# Design review: an antibody Fv against replication activator protein Pra

Target, Pra: MAMTRIPVRILDTTIGIVGTLPEQRYVDMEKTQESKDRDTGERLFHVTVMLMEDGRAEMMRITVPESGLPNGLQIGSVVRPVDLFATPWARINNGNLSDGVAYRAKSLDLATPPAPAAQPAASTESKKAA

Starting Fv: VH: EVQLVQSGAEVKKPGESLKISCKGSGYSSTNLIIGWVRQMPGKGLEWMGIIFVDYSFSRYSPSFQGQVTISADKSITTAYLQWSSLKASDTAMYYCARYFFFEGFQYWGQGTLVTVSS VL: DIVMTQTPLSSPVTLGQPASISCRSSQSLPQLNGKSPLSWLQQRPGQPPRLLIYDASNRFSGVPDRFSGSGAGTDFTLKISRVEAEDVGVYYCMQLSAMPFTFGGGTKVEIK

Predicted structure:
């Protein structure tokens, strides 16, 4: 099914924290049909990431092709999604609404962990003093 | 298994500073992520913020941004919550809790009662 | 911010009878692997909170099977099939879909 895809802009300050190891995606619940990239034929994987920007964060389950998974990816890794797209969906079954957003990225690139907040000099007033 | 031990109760006056602690212990300390929760007397729970201890990287609820500082010392697996100038309205029980992705806040400290009165 | 609304505020029950607690979110909590990131916590008198249910329906380790959670989207329910004396306390739902994480207002369960 073709669905509207919305490109998601990733700012230089955007970071992701990996919450799950990659899990292979299947077409069916019984996991008998592998889900694959239409253009490359690669196996597709889910990785759930806490994506953070400007003091806000959201847990996102991101689909990534096998070639987009970096070596050494582990829970707690800092990543940045590359070419992230969102596909909103909604379904009504017997009057009950289900909805969500499907996320797909070309890759999850390993990134440098964010630096701690800069500390002012000892004689300078801190915004948050001890 | 995993335990969180908080520093003891505090009785303070308005305007004083305070730093309370939450020390994690257990056989696994990797990816220590600590949230802080306030419970005002007779009230419910309020999420204050979270710190990724391994990175000393914190995020705050908007209601608490600029009101407190959340910090950590990963060498001793300890997170901190601190005020530069306490107010009477800061009187509350403060809990720390360990966050796990998908499973939420599984382990909770015993709480630190902070009383701020003239 | 996602607002979590709990009902009832107080649930007096007779020992051995069921209790049911409702939690509604102001916006749909997106499913992650078919499960909404919604926790239920129990706070017994004088004690810190304790995790009962995560992902709307999964019991945490050591939680008795008389506790069950259900729901998706905006509507979630915690049920206690047979209330025991040790179940007295305040129960909170908490959404973990987006920061700031937010709690419901709490439901006090007590024996009548």
């Amino acid at each position: 099914m073709a669905m509207t895809r919305i490109p998601v802009r990733i700012l230089d300050t955007t970071i992701g924290i990996v919450g799950t190891l990659p899990e292979q995606r299947y077409v069916d619940m019984e996991k008998t049909q592998e889900s694959k990239d239409r253009d490359t034929g690669e196996r597709l994987f889910h990785v759930t990431v806490m994506l953070m920007e400007d003091g806000r964060a959201e847990m996102m389950r991101i689909t990534v092709p096998e070639s987009g998974l970096p070596n050494g990816l582990q829970i707690g890794s800092v990543v940045r999604p590359v070419d992230l797209f969102a596909t909103p969906w909604a379904r009504i079954n017997n009057g009950n609404l289900s909805d969500g957003v499907a996320y797909r990225a070309k890759s999850l690139d390993l990134a440098t962990p964010p630096a701690p907040a800069a500390q002012p000099a000892a004689s300078t007033e801190s915004k948050k003093a001890a | 298994e995993v335990q969180l031990v908080q520093s003891g109760a505090e009785v303070k006056k308005p305007g004083e500073s305070l730093k309370i602690s939450c020390k994690g212990s257990g056989y696994s300390s990797t990816n220590l992520i600590i949230g802080w929760v306030r419970q005002m007397p007779g009230k419910g729970l309020e999420w204050m913020g979270i710190i990724f201890v391994d990175y000393s990287f914190s995020r705050y609820s908007p209601s608490f941004q600029g009101q407190v500082t959340i910090s950590a010392d990963k060498s001793i697996t300890t997170a901190y919550l601190q005020w530069s100038s306490l107010k009477a309205s800061d009187t509350a029980m403060y809990y720390c809790a360990r966050y796990f992705f998908f499973e939420g806040f599984q382990y909770w400290g015993q709480g630190t009662l902070v009383t701020v009165s003239s | 911010d996602i607002v979590m609304t709990q009902t009832p505020l107080s649930s007096p029950v007779t020992l051995g009878q069921p209790a049911s607690i409702s939690c509604r979110s102001s916006q749909s909590l997106p499913q992650l692997n078919g499960k909404s990131p919604l926790s239920w916590l129990q706070q017994r008198p004088g004690q810190p909170p304790r995790l009962l249910i995560y992902d709307a329906s999964n019991r945490f380790s050591g939680v008795p099977d008389r506790f069950s959670g259900s729901g998706a989207g905006t509507d979630f329910t915690l049920k206690i099939s047979r209330v025991e004396a040790e179940d007295v306390g305040v129960y909170y739902c908490m959404q973990l879909s987006a920061m700031p994480f937010t709690f419901g207002g709490g439901t006090k369960v007590e024996i009548k």

The site centered on Pra's hydrophobic strand residues Ile17, Met50, Met52 and Met59. Aromatic side chains from heavy-chain (HC) CDR-H2 and CDR-H3 covered this patch, while light-chain (LC) CDR-L3 formed backbone hydrogen bonds with target Ala57 and Met59. Numbering is sequential along each chain, rather than following an antibody scheme. All structures and binding effects were computed, not measured.

Each mutant was compared with the parent sequence, meaning the best design up to that point.

## 1. LC Asn33Gly

LC Asn33Gly was predicted to strongly disfavor complex formation. In CDR-L1, the asparagine had rested against target Arg61 and hydrogen-bonded to it. Glycine has no side chain to do either, but the mutant could not be placed reliably on Pra, leaving the cause uncertain.

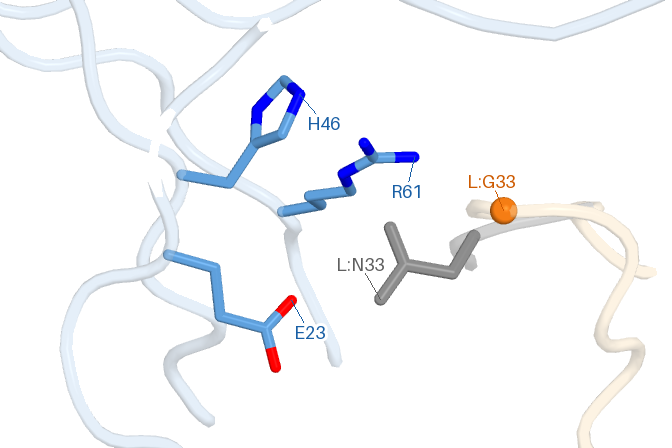
LC Asn33Gly overlaid on the parent pose near target Glu23, His46 and Arg61, with the old residue gray, the new orange and the target blue. Dashes in these pictures mark polar contacts in a single prediction; a bond that most other predictions lack is treated as absent in the text.

## 2. LC Phe101Leu

With LC Phe101Leu, the Fv was predicted to bind far more loosely. This CDR-L3 ring had only grazed target Met50, too little to explain why no dependable pose emerged with leucine. It may have supported the loop or the pairing of the chains.

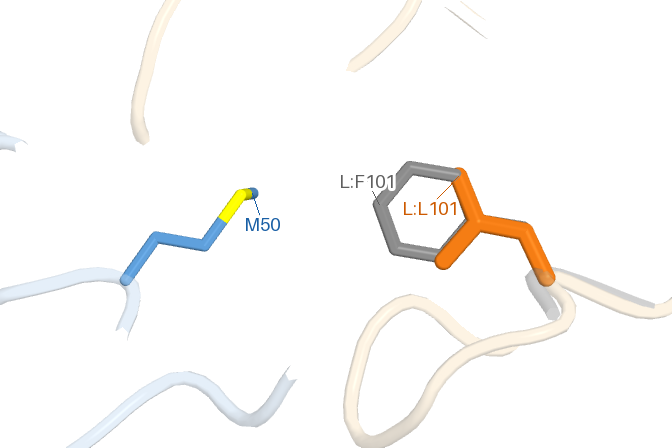
LC Phe101Leu overlaid on the parent pose beside target Met50.

## 3. HC Arg59Leu, LC Gly34Ser, LC Pro100Thr

HC Arg59Leu, LC Gly34Ser and LC Pro100Thr were evaluated together, and the computed call was strongly unfavorable. HC Arg59 had lain against target Gly55, LC Gly34 had brushed target Arg61, and LC Pro100 had lacked a consistent contact. The new pose was uncertain. Replacing glycine and proline could have reshaped the loops, but no mutation was isolated.

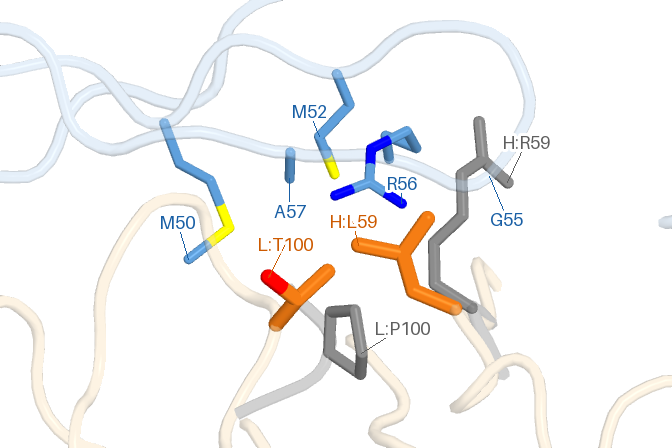
HC Arg59Leu and LC Pro100Thr overlaid on the parent pose near target Met52, Gly55 and Ala57.

## 4. HC Phe57Leu, LC Asn33Gly

HC Phe57Leu with LC Asn33Gly merited a look because it improved predicted binding. In CDR-H2, phenylalanine had contacted target Ile15, Met52 and Pro114, whereas leucine kept only Pro114. LC Gly33 scarcely reached target Arg61. The pose shifted, bringing HC Arg59 onto target Met52 and LC Phe101 onto target Met50.

Since LC Asn33Gly alone had fared badly, the smaller leucine may have allowed a fit that no longer needed the Arg61 hydrogen bond. Both mutations entered the parent sequence.

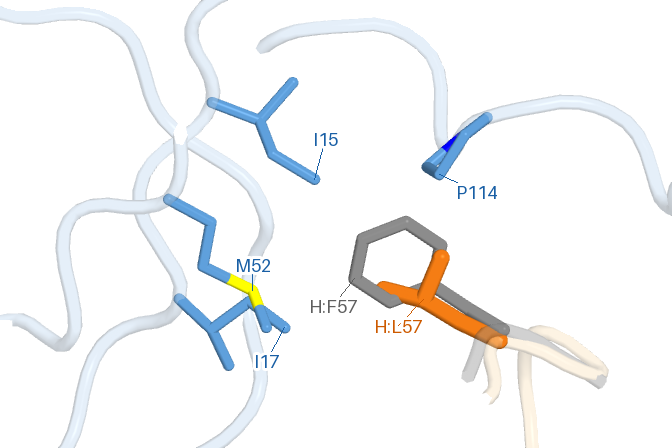
HC Phe57Leu beside target Ile15, Ile17, Met52 and Pro114.

## 5. HC Phe101Leu

HC Phe101Leu was expected to weigh heavily against complex formation. This CDR-H3 ring had nestled among target Ile17, Gly19, Met50 and Met59, and leucine gave no reliable pose. Hydrophobicity alone seemed insufficient, suggesting that the patch needed a broad, flat side chain.

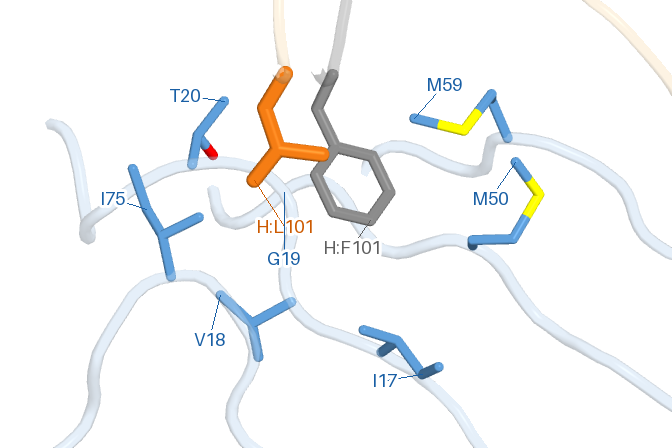
HC Phe101Leu overlaid on the parent pose among target Ile17, Gly19, Met50 and Met59.

## 6. HC Leu57Trp, LC Met99Ile

For HC Leu57Trp with LC Met99Ile, modelled binding was far looser. HC Leu57 had touched target Pro114, while LC Met99 had covered target Met50 and Ala57, bonding to the latter's backbone. The mutant's placement was unresolved. Either tryptophan's bulk or isoleucine's branching beside the paired backbone could have interfered.

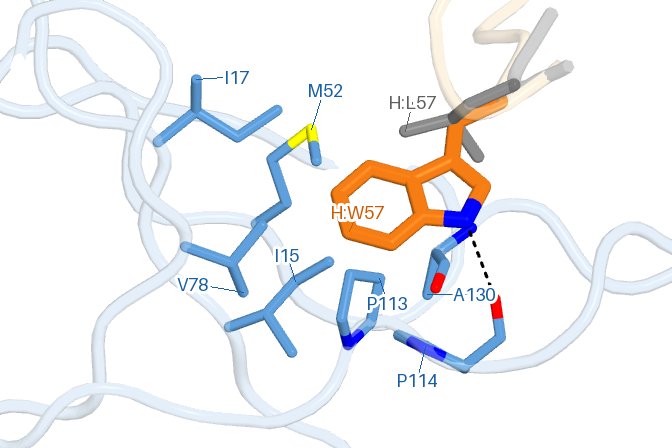
HC Leu57Trp near target Ile15, Met52 and Pro114.

## 7. HC Ser56Gly, LC Leu96Trp, LC Ala98Leu

HC Ser56Gly, LC Leu96Trp and LC Ala98Leu drew a strongly unfavorable binding prediction. Glycine gave up most of serine's contact with target Pro116, tryptophan skimmed target Met59 as leucine had, and LC Leu98 firmed up a faint contact with target Glu58.

In the shifted pose, HC Asn31 and HC Tyr99 gained packing against target Ile75 and Met50, respectively. However, HC Phe101 left target Ile17 and LC Phe101 left target Met50, losses that may have outweighed the gains.

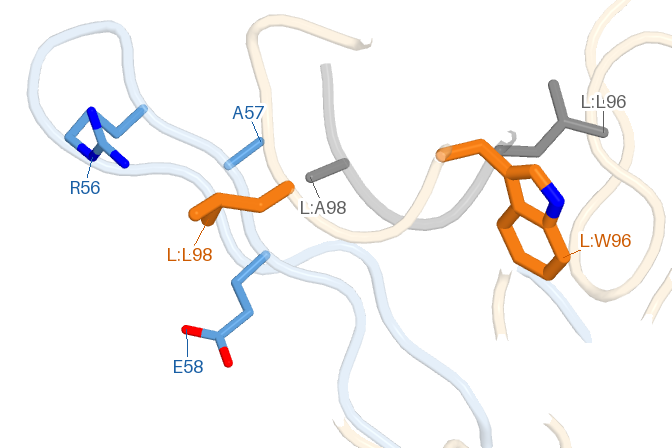
LC Ala98Leu and LC Leu96Trp with target Arg56, Ala57 and Glu58.

## 8. LC Ser36Val

LC Ser36Val deserved attention because it improved computed binding. Neither residue at this CDR-L1 position consistently touched Pra, and HC Phe101 lost its packing with target Met59, so the contacts did not explain the gain. Valine may have steadied the loop from within. It joined the parent sequence.

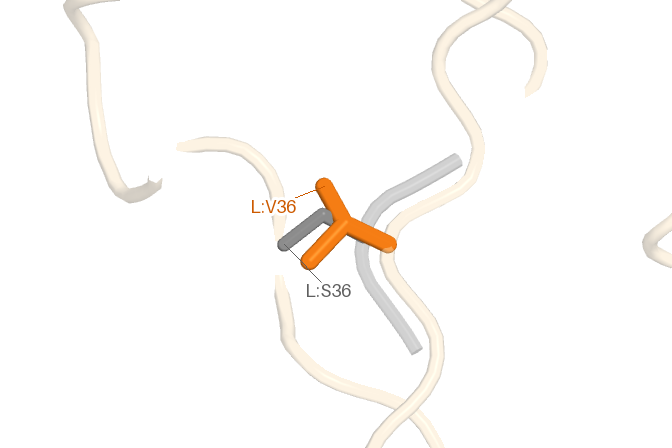
LC Ser36Val, with no target residue near enough to draw.

## 9. HC Arg59Lys, LC Met99Val

HC Arg59Lys with LC Met99Val was predicted to sharply disfavor complex formation. Arginine had leaned on target Met52, whereas lysine only brushed target Gly55. Valine lost methionine's contacts with target Met50 and Ala57, including the backbone hydrogen bond. The pose moved and HC Phe101 regained target Met59, apparently too little to compensate.

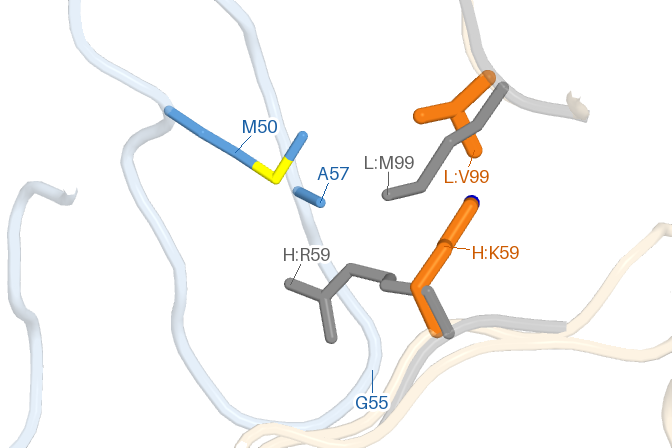
HC Arg59Lys and LC Met99Val near target Met50, Gly55 and Ala57, with the parent overlaid on the new pose.

## 10. HC Asn31Gln, HC Phe102Thr, LC Ser97Leu

With HC Asn31Gln, HC Phe102Thr and LC Ser97Leu, predicted binding was about level with the parent sequence, which was retained. In CDR-H1, glutamine traded a hydrogen bond to target Ile75's backbone for contact with Gly76. Threonine lost the ring's packing against target Thr20, Thr48 and Met59, merely grazing Gly19 and Thr20. LC Leu97 kept the backbone bond to target Met59 and added contact with Glu58.

As the pose shifted, HC Phe101 gained target Met59 and Ile75, and HC Tyr99 replaced LC Phe101 on target Met50. Gains and losses plausibly cancelled.

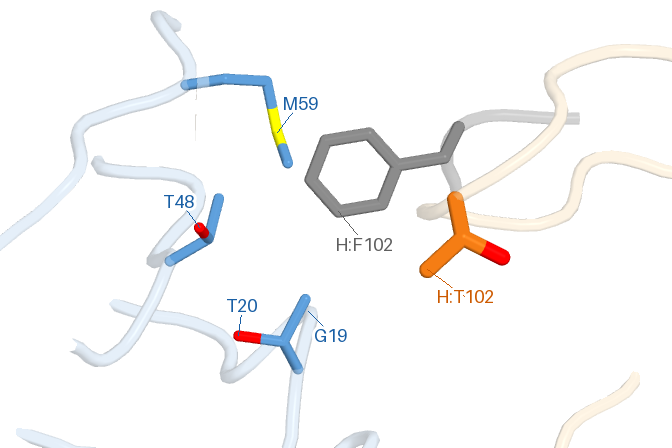
HC Phe102Thr beside target Gly19, Thr20, Thr48 and Met59.

## 11. HC Ser58Gly, HC Tyr99His, LC Phe101Tyr

For HC Ser58Gly, HC Tyr99His and LC Phe101Tyr, the computed call was strongly unfavorable. HC Ser58 had made no lasting contact, HC Tyr99 had skimmed target Met50 and Met59, and LC Phe101 had pressed against Met50. No trustworthy pose emerged. More polar rings may have suited the methionines poorly, or glycine may have loosened CDR-H2.

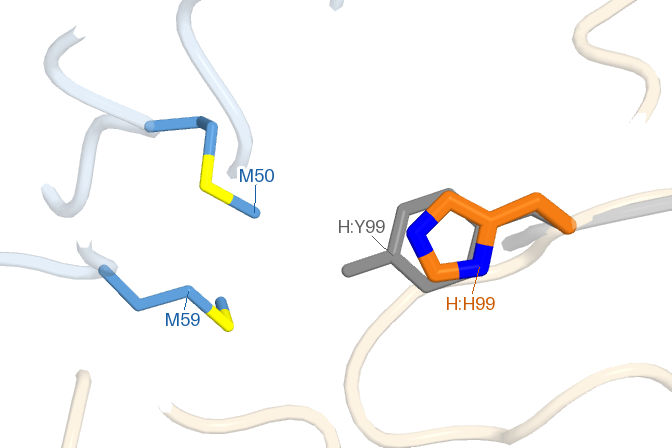
HC Tyr99His overlaid on the parent pose near target Met50 and Met59.

## 12. HC Leu57Gly, LC Gly33Asn

HC Leu57Gly with LC Gly33Asn merited a look because it severely impaired predicted binding. HC Leu57 had by then settled against target Met52, while LC Gly33 had hardly touched target Arg61. The new pose was uncertain. Since the starting design had accommodated LC Asn33, removing leucine's hydrophobic side chain seemed the likelier cause.

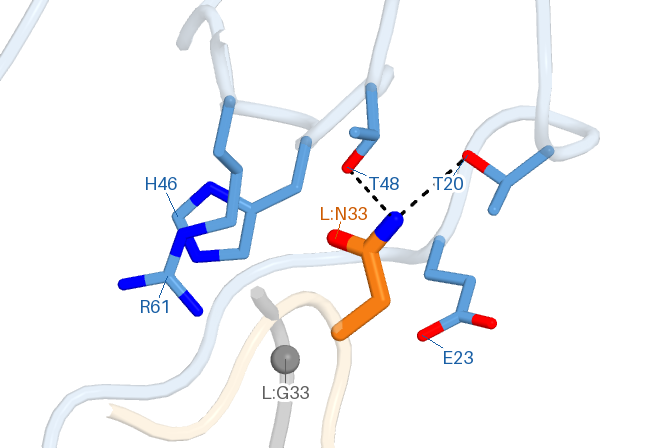
LC Gly33Asn near target Glu23, His46 and Arg61.

## 13. HC Ser56Tyr

HC Ser56Tyr was predicted to leave complex formation essentially unaffected. Tyrosine kept serine's contact with target Pro116 and added a backbone hydrogen bond to target Ala117. That bond, at the edge of the site, apparently contributed little, and the mutation was not kept.

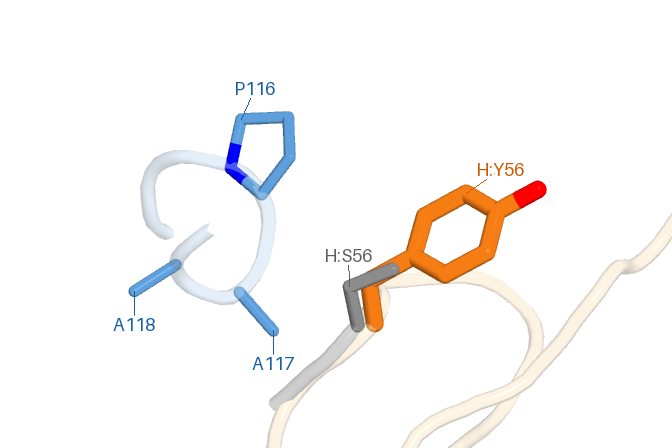
HC Ser56Tyr beside target Pro116, Ala117 and Ala118.

## 14. LC Gly33Arg

With LC Gly33Arg, the Fv was expected to bind much more loosely. Glycine had sat just within reach of target Arg61, and the mutant could not be positioned confidently. A long, positive side chain may have crowded or repelled that arginine.

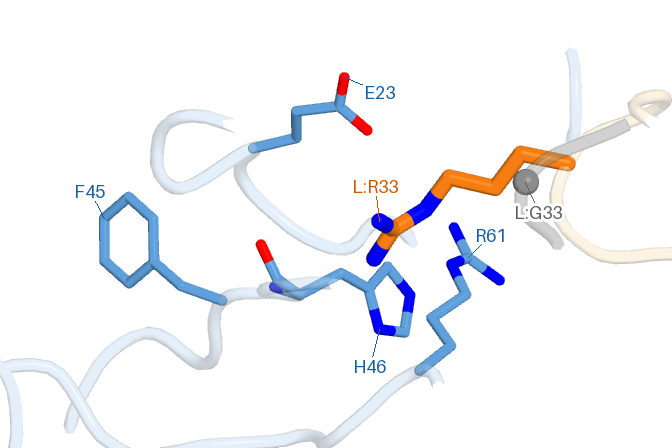
LC Gly33Arg overlaid on the parent pose near target Glu23, His46 and Arg61.

## 15. HC Phe102Ser, LC Phe60Ala, LC Met99Leu

HC Phe102Ser, LC Phe60Ala and LC Met99Leu were evaluated together, and the computed call was favorable. Serine gave up the ring's contacts with target Thr20, Thr48 and Met59. LC position 60, in CDR-L2, had no stable target contact before or after. LC Leu99 lost target Met50 but preserved its packing and backbone bond with Ala57.

Meanwhile, HC Phe101 regained target Met59 and LC Leu32 reached target Met60. Smaller side chains may have let these neighbors settle closer, though no single mutation could be credited. All three entered the parent sequence.

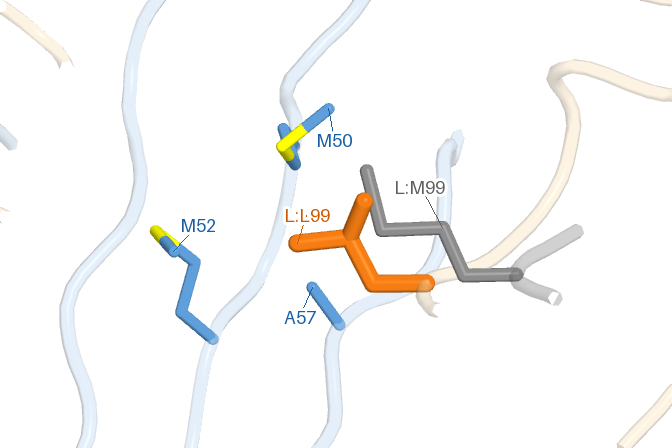
LC Met99Leu beside target Met50, Met52 and Ala57.

## 16. HC Leu57Tyr, HC Phe101His, LC Leu99Met

HC Leu57Tyr, HC Phe101His and LC Leu99Met deserved attention because together they greatly impaired modelled binding. HC Leu57 had contacted target Met52 and Pro114, HC Phe101 had spanned the hydrophobic patch out to target Ile75, and LC Leu99 had held target Ala57. No reliable pose remained. Polar histidine at the center was a plausible cause, although the other mutations could have contributed.

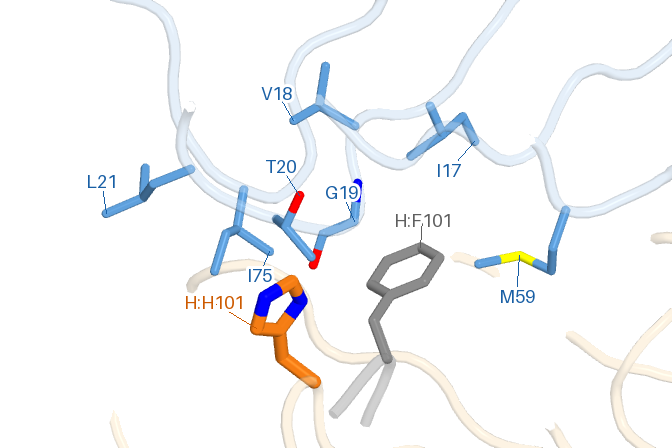
HC Phe101His overlaid on the parent pose among target Ile17, Gly19, Met59 and Ile75.

## 17. HC Phe52Met

HC Phe52Met was predicted to strongly disfavor complex formation. This CDR-H2 ring had lain across target Ile17 and Met52, and methionine left the pose unresolved. A flexible side chain probably could not replace that rigid packing surface.

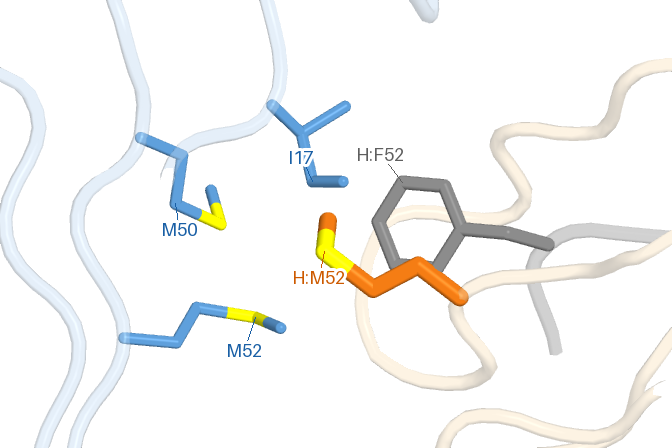
HC Phe52Met beside target Ile17, Met50 and Met52.

## The final design and what Pra favored

The best design overall was mutant 15: VH: EVQLVQSGAEVKKPGESLKISCKGSGYSSTNLIIGWVRQMPGKGLEWMGIIFVDYSLSRYSPSFQGQVTISADKSITTAYLQWSSLKASDTAMYYCARYFFSEGFQYWGQGTLVTVSS VL: DIVMTQTPLSSPVTLGQPASISCRSSQSLPQLGGKVPLSWLQQRPGQPPRLLIYDASNRASGVPDRFSGSGAGTDFTLKISRVEAEDVGVYYCMQLSALPFTFGGGTKVEIK

It carried HC Phe57Leu and Phe102Ser with LC Asn33Gly, Ser36Val, Phe60Ala and Met99Leu, and its predicted binding ranked far above the start. Its confidently modelled interface also included a salt bridge from framework HC Lys19 to target Glu125.

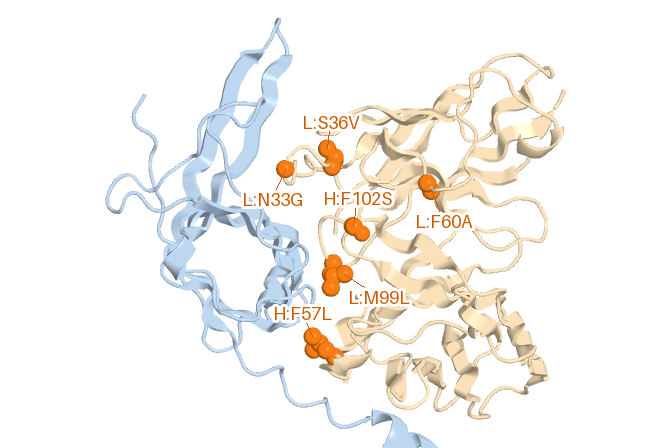
The final complex, with Pra pale blue, the Fv pale orange and side chains differing from the start as orange spheres.

The predictions favored phenylalanines at HC 52 and HC 101 over Pra's isoleucine and methionine patch, supported by leucine at HC 57 and phenylalanine at LC 101. Around that core, HC Asn31 and HC Tyr55 bonded to the backbone of target Ile75 and Gly76, and LC Leu32 covered target Met59 and Met60. LC Ser97 and LC Leu99 paired with the backbone of target Met59 and Ala57. Valine was preferred to serine at LC 36, while HC 102 did not need a ring in the combinations tried.

The predictions argued against aliphatic replacements for the three retained phenylalanines, arginine at LC 33, and glycine there without HC Leu57. With less certainty, because the mutations came in groups, they also disfavored polar rings over the central methionines, glycine, tyrosine or tryptophan at HC 57, and β-branched side chains at LC 99.